# Mutating a minibinder against a Bacillaceae DUF3889 domain-containing protein

Target, a DUF3889 domain-containing protein from Bacillaceae: MKLLRTVPFLLLIGIFYWTIGVQAQIPPYAKWGQVAMKETKERYPNADIIDYHHIGRDTGTSTSTEKFKLWLKEDTREFGLLITITFDKQTEEIIDITSGETTRQQYNRV

Starting minibinder: MSIEEMLSDAINAAIGAHDYLKKNGASKKTFKTLDKILESYIKFFEKYIDKDDALLQDLKVIYRKAKREAQ

Predicted structure:
Amino acid sequence: MKLLRTVPFLLLIGIFYWTIGVQAQIPPYAKWGQVAMKETKERYPNADIIDYHHIGRDTGTSTSTEKFKLWLKEDTREFGLLITITFDKQTEEIIDITSGETTRQQYNRV
Amino acid sequence: MSIEEMLSDAINAAIGAHDYLKKNGASKKTFKTLDKILESYIKFFEKYIDKDDALLQDLKVIYRKAKREAQ
Repeated sequence: MKLLRTVPFLLLIGIFYWTIGVQAQIPPYAKWGQVAMKETKERYPNADIIDYHHIGRDTGTSTSTEKFKLWLKEDTREFGLLITITFDKQTEEIIDITSGETTRQQYNRV
Repeated sequence: MSIEEMLSDAINAAIGAHDYLKKNGASKKTFKTLDKILESYIKFFEKYIDKDDALLQDLKVIYRKAKREAQ
């Protein structure tokens, strides 16, 4: 029964917000963080995502970009990945996703 | 609300909570509480979703990040 599964989950969610703080809000970029992780796995199917950070948002006239950096481990190498997601401000439709690999020094400076 | 929608909401909430705690200089004890809550969510979702599911993997990234902050 869907209700039986939904009730325990809602209780867990409620406890989560209560424990962390009633004033905590989901940041607008959280959904784009999920997009960045999905795109990373598509481009690097053999890599493990070790860490991720939101770098920032840049807002243009009709489009916005969200930038993330991820730290990846692929077999014997570790490296950074910068992901930029460009989307339409009104529809939130993805226009483009670009990525570039970084050294540890480059990763730490952004 | 589907189980996948619940998982997506949990990921967004986890991202928000972690960012809030980090921004406000939360204690190791508070991050340990987040760690335990995320562990409970992962155990719940593993009852209904494949352990290798992409979204469940994303929640685990946040869990490991919170665990590192608790040390």

All structures and binding effects described here are computed predictions, and none has been measured.

Step 1. The binder with A14S/G16K/V61R is predicted to underperform the running best, which at this point is the starting design. Before the change, A14 in binder helix 1 grazes target F16, G16 lies lightly against the target loop Q25 to P27, and V61 in helix 3 rests on target I49. The mutant cannot be placed reliably on the target. Long, charged side chains may fit poorly where glycine and valine sat, but the three mutations are not tested separately.

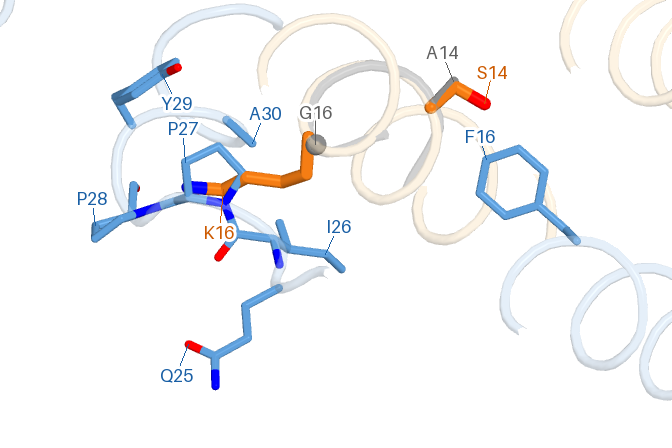
G16K and A14S, laid onto the earlier design's pose near target F16 and Q25 to A30, with old side chains in gray, new ones in orange and target residues in blue. Here and below, any dashes link polar atoms that lie close in one sampled model; only those that persist from model to model count as bonds in the text.

Step 2. The I37V/F44W/R68K form of the binder is expected to grip the target less tightly. In binder helix 2, I37 lies against target F16 and T19, and F44 against target F9. In helix 3, R68 forms a salt bridge with target D51 and a hydrogen bond to the backbone of target I50. Each mutation keeps the chemical class but alters size or reach. No dependable model of the complex emerges to show which one matters.

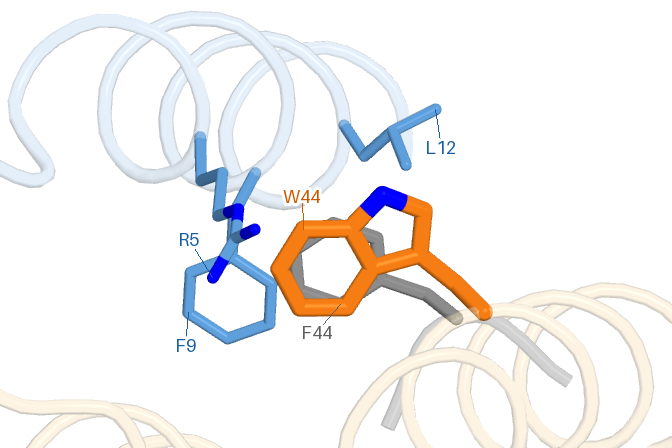
F44W beside target R5, F9 and L12.

Step 3. For S8N, the predicted outcome is a loss of affinity. Binder S8, in helix 1, hydrogen-bonds to target Q34 through both its backbone and its side chain. Asparagine can also form hydrogen bonds, but its longer amide may not suit a spacing that fits a small hydroxyl. This is an inference, since the mutant's position on the target is uncertain.

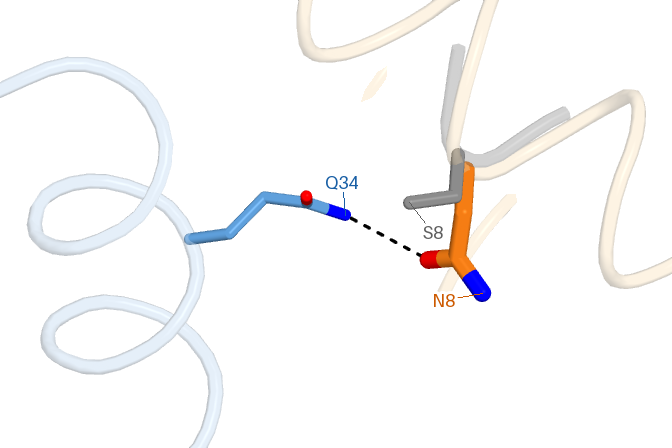
S8N beside target Q34.

Step 4. The binder with D19N/I37F/R68I falls short of the running best in the prediction. The mutations remove the charge from binder D19, which hydrogen-bonds to target Y29, put a ring where binder I37 meets target F16 and T19, and leave position 68 unable to pair with target D51. Any of these could contribute, and the new contacts cannot be modelled with confidence.

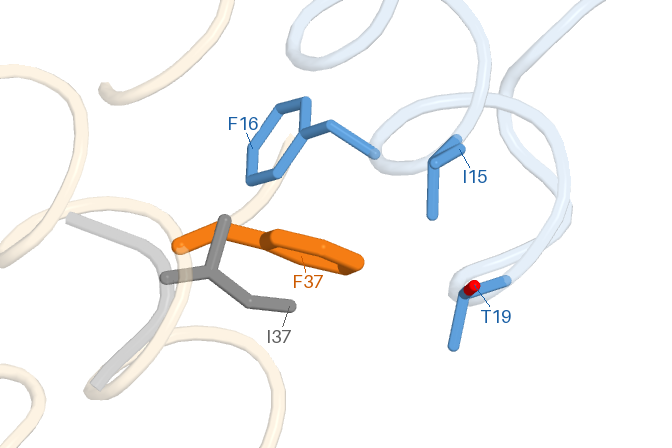
I37F beside target I15, F16 and T19.

Step 5. The R68P form is computed to hold the target less tightly. Proline can supply neither the arginine's salt bridge to target D51 nor its hydrogen bond to the target I50 backbone, and it may also distort the end of helix 3. With no clear bound arrangement for the mutant, both explanations stay open.

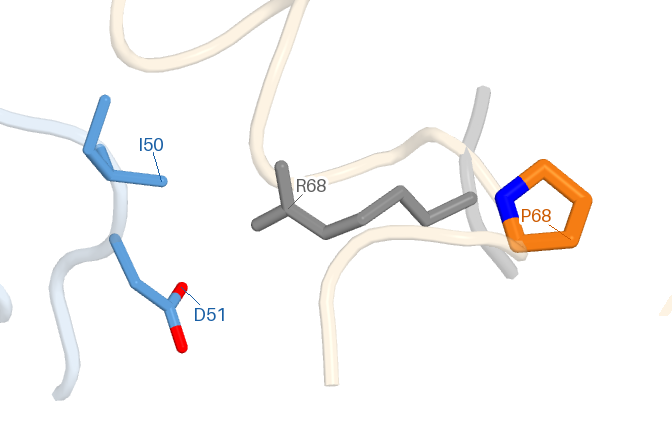
R68P beside target I50 and D51.

Step 6. For I15T, the prediction is lower affinity. Binder I15, in helix 1, sits against target A30 and Y52. The mutant has no well-defined placement, but threonine is smaller and more polar and probably covers this nonpolar patch less well. The starting design is still the running best.

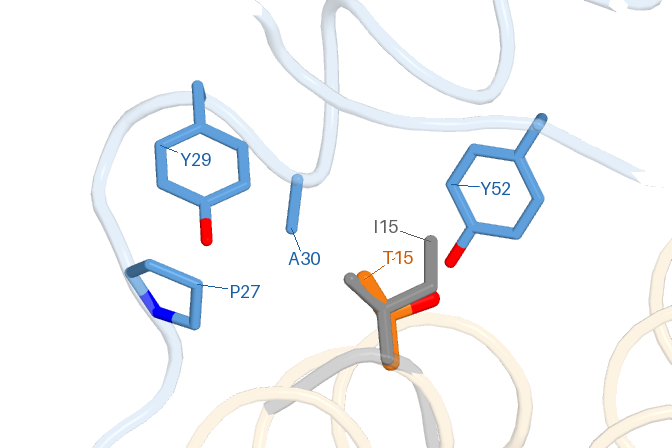
I15T, laid onto the earlier design's pose, with target P27, Y29, A30 and Y52.

Step 7. The binder with M6Q/A10T/Y41D is predicted to outbind the running best. In helix 1, M6 lies on target T6 and F9, whereas Q6 lies on target R5 and hydrogen-bonds to its backbone. T10, like the alanine before it, only brushes target F9. In helix 2, Y41 rests on target L12 and hydrogen-bonds to the backbone of L12 and I13, while the shorter D41 makes only faint contact there. Elsewhere, binder D19, T33 and I62 gain packing against target Y29, F16 and Y52 respectively, and binder A17 loses its packing on F16. Removing the bulky tyrosine may let the helices settle differently, though no single mutation can take the credit. All three are carried forward.

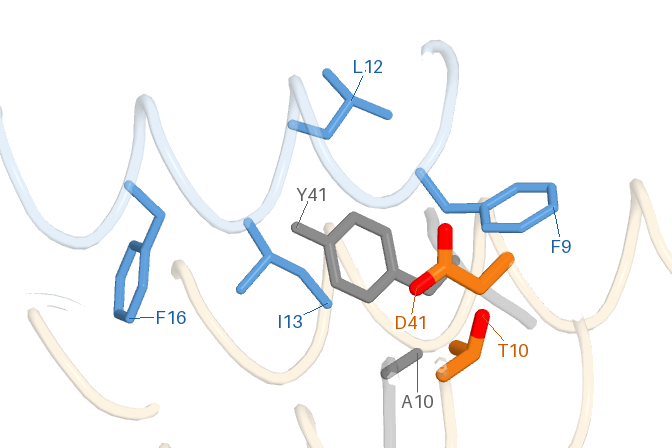
Y41D and A10T with target F9, L12, I13 and F16.

Step 8. The Y20S form is modelled as gripping the target much more tightly. In the running best, Y20 of helix 1 leans on target loop residue V22, which serine scarcely reaches. Binder L21 now packs against V22, binder T33 moves from target F16 to I20, and binder Q6 loses its packing on target R5. Serine adds little contact of its own, so the gain plausibly comes from making room for its neighbours. Y20S is kept.

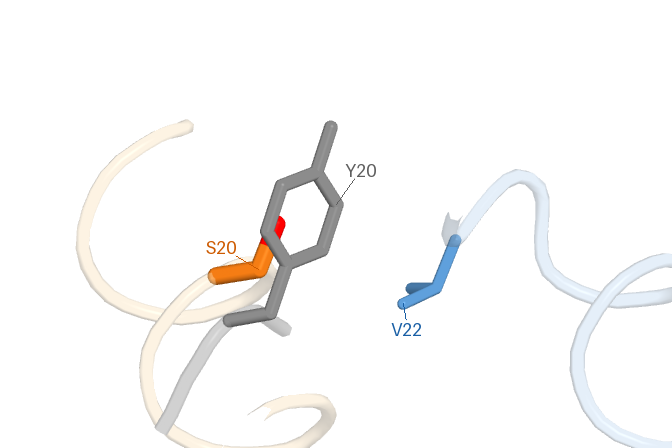
Y20S beside target V22.

Step 9. For A13F/T33I/F45L, the predicted outcome is a large loss of affinity. Binder A13, in helix 1, lightly touches target I13, Y17 and I26, while in helix 2 T33 meets target I20 and F45 meets target F9. A phenyl ring at position 13 could crowd the interface, and leucine at 45 gives up an aromatic contact. The mutant yields no trustworthy complex, so the cause is unresolved.

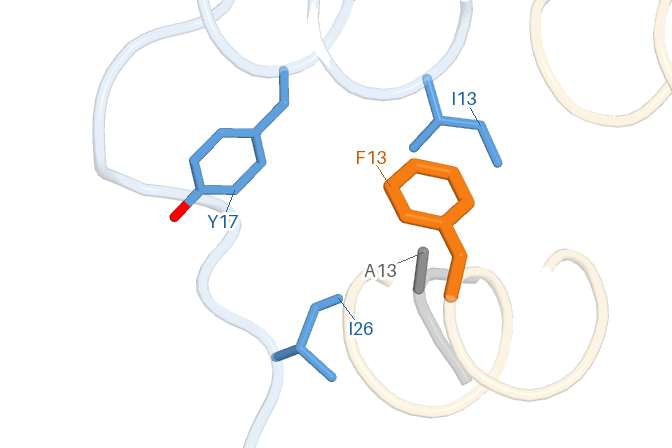
A13F among target I13, Y17 and I26.

Step 10. The binder with I11Y/A13E/G16R is expected to underperform the running best by a wide margin. All three sites lie in helix 1: I11 rests on target Q34, A13 faces the largely nonpolar target I13, Y17 and I26, and G16 skims target Q25 and P27. The mutant's binding mode is uncertain. Together with steps 1 and 9, this suggests that binder positions 13 and 16 have little room for large side chains, although neither is mutated alone.

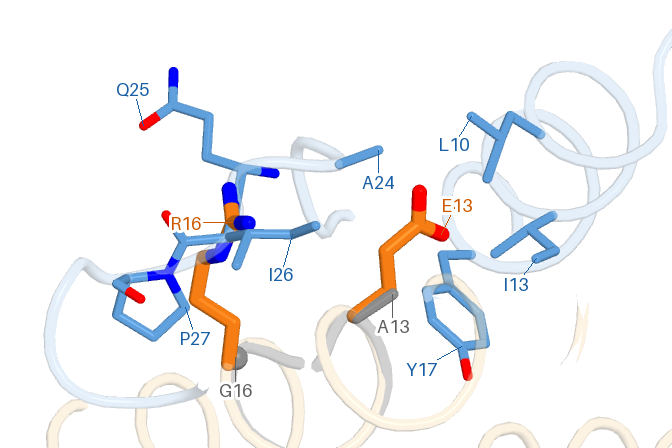
G16R and A13E, laid onto the earlier design's pose, with target L10, I13, Y17 and A24 to P27.

Step 11. The L21I form is predicted to grip the target far less tightly. Binder L21, near the end of helix 1, lies against target V22, whereas isoleucine meets target I20 instead. The two side chains have the same size and similar hydrophobicity, so shape is the likely issue: isoleucine branches closer to the backbone. The change of partner does not by itself explain so large a loss.

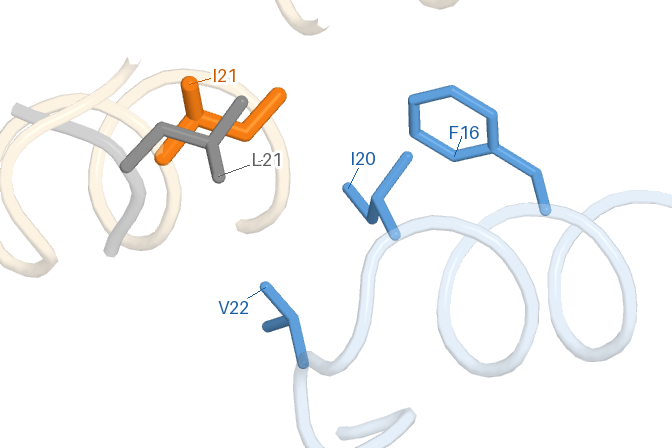
L21I with target F16, I20 and V22.

Step 12. For R68Q, the computed outcome is a large drop in affinity. Glutamine suits a helix and can form hydrogen bonds, but it is shorter than arginine and has no charge to pair with target D51. Although the mutant cannot be positioned reliably, the result suggests that lost arginine contacts matter in step 5 too. The lysine of step 2 keeps the charge but comes with other mutations, so whether charge alone suffices is unknown. The step 8 design remains the running best.

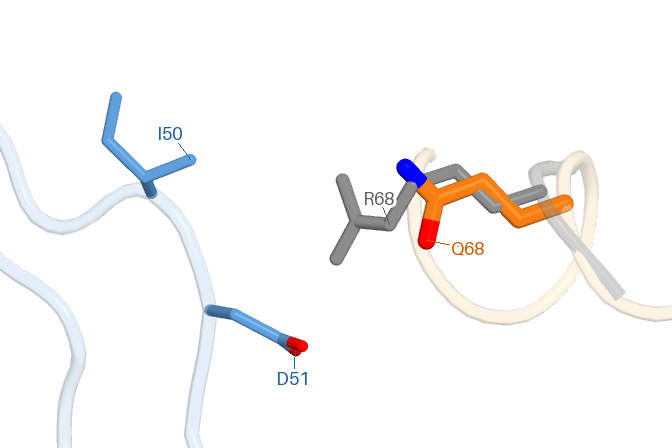
R68Q beside target I50 and D51.

Step 13. The binder with D58F is predicted to outbind the running best by a wide margin. D58, in helix 3, touches target M37 and forms a salt bridge with target K41. Phenylalanine gives up that bridge and nestles among target G33, Q34, M37 and Y52. Binder I15 leaves target Y52 and gains P27 and Y29, and binder A54 gains target K38. Binder K65 and R68 lose their hydrogen bonds to target H53 and the I50 backbone, respectively. Burying a ring against methionine and tyrosine appears to be worth more than the polar contacts lost. D58F is carried forward.

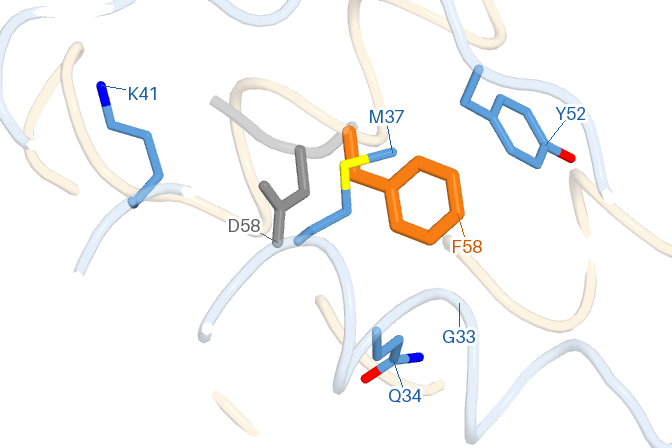
D58F with target G33, Q34, M37, K41 and Y52.

Step 14. The T30A form is expected to hold the target about as tightly as the running best. Threonine and alanine at this helix 2 position both make only glancing contact with target I20, so the hydroxyl seems to contribute little. The mutation is not kept.

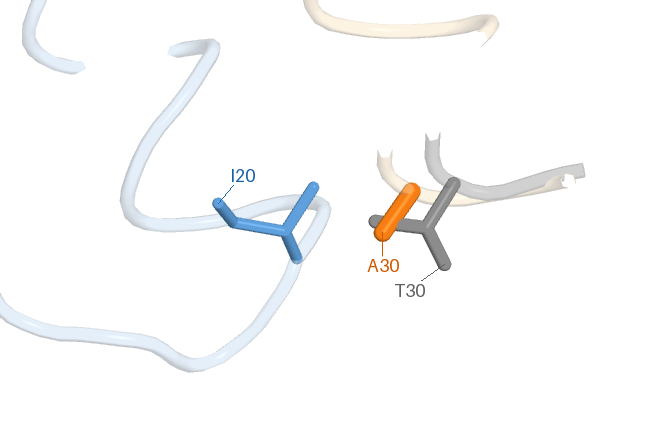
T30A beside target I20.

Step 15. For A54V, the prediction is essentially no change in affinity. Either side chain, early in helix 3, lies against target M37, K38 and K41. Binder K65 regains its hydrogen bond to target H53, while binder Q57, V61 and K65 lose packing on target K41, I49 and Y52 respectively. These shifts may offset one another, and A54 stays.

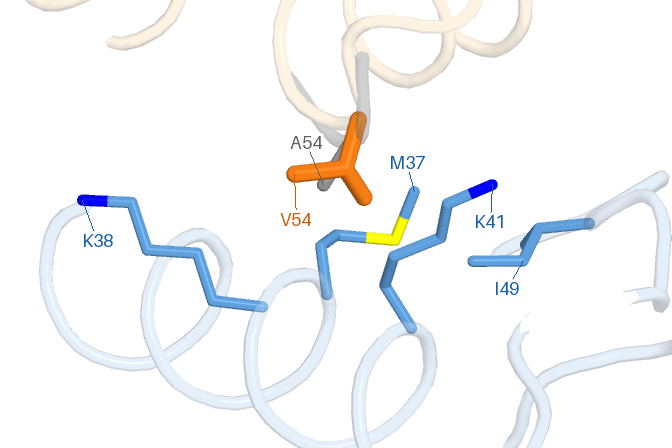
A54V with target M37, K38, K41 and I49.

Step 16. The binder with F44L is predicted to roughly match the running best. By now F44, in helix 2, has no consistent contact with the target, whereas leucine reaches target F9. Binder A14 and L38 also gain packing on target Y17, and binder D41 hydrogen-bonds to it. The contacts do not explain why no gain follows, and the mutation is not adopted.

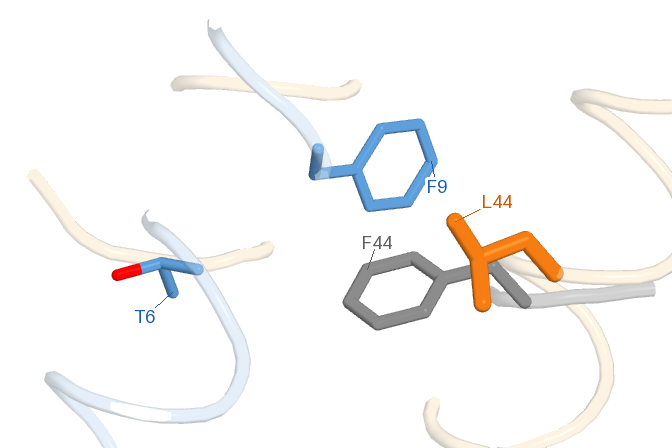
F44L beside target T6 and F9.

The best design overall is that of step 13, which carries M6Q/A10T/Y20S/Y41D/D58F. Its interface is modelled with confidence, and it is predicted to bind far better than the starting design.

Final sequence: MSIEEQLSDTINAAIGAHDSLKKNGASKKTFKTLDKILESDIKFFEKYIDKDDALLQFLKVIYRKAKREAQ

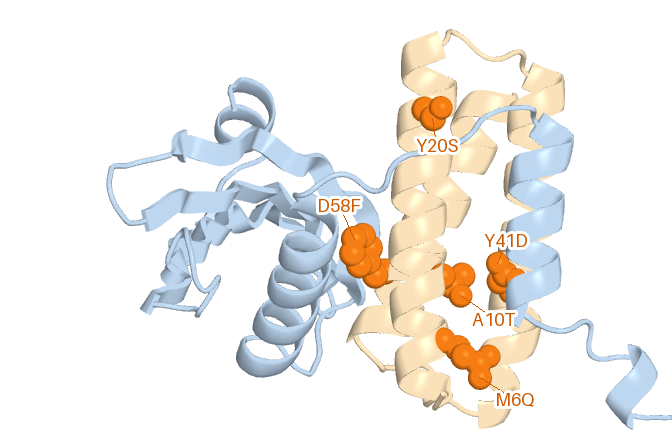
The whole final complex, with the target in pale blue, the binder in pale orange and the side chains that differ from the start as orange spheres.

The predictions favor a binder that engages this target with all three helices. On helix 3, they favor phenylalanine over aspartate at 58, facing target G33, Q34, M37 and Y52, and arginine at 68, which joins binder K65 in pairing with target D51. Between them, binder V61 covers the target strand from I49 to Y52. On helix 1, they favor serine at 8 for hydrogen bonding to target Q34, nonpolar isoleucine at 15 against target P27, Y29 and A30, a small serine at 20, and leucine at 21. Helix 2 presents hydrophobic L34 and I37 to target F16, and F45 to target F9, though none of these is tested alone. Q6, T10 and D41 are supported only as a set, and binder positions 30, 44 and 54 tolerate the mutations tried.

The predictions argue against replacing binder R68, lengthening S8 to asparagine, making I15 smaller and polar, or swapping L21 for isoleucine. With less certainty, they also disfavor bulky or charged side chains at binder positions 13 and 16.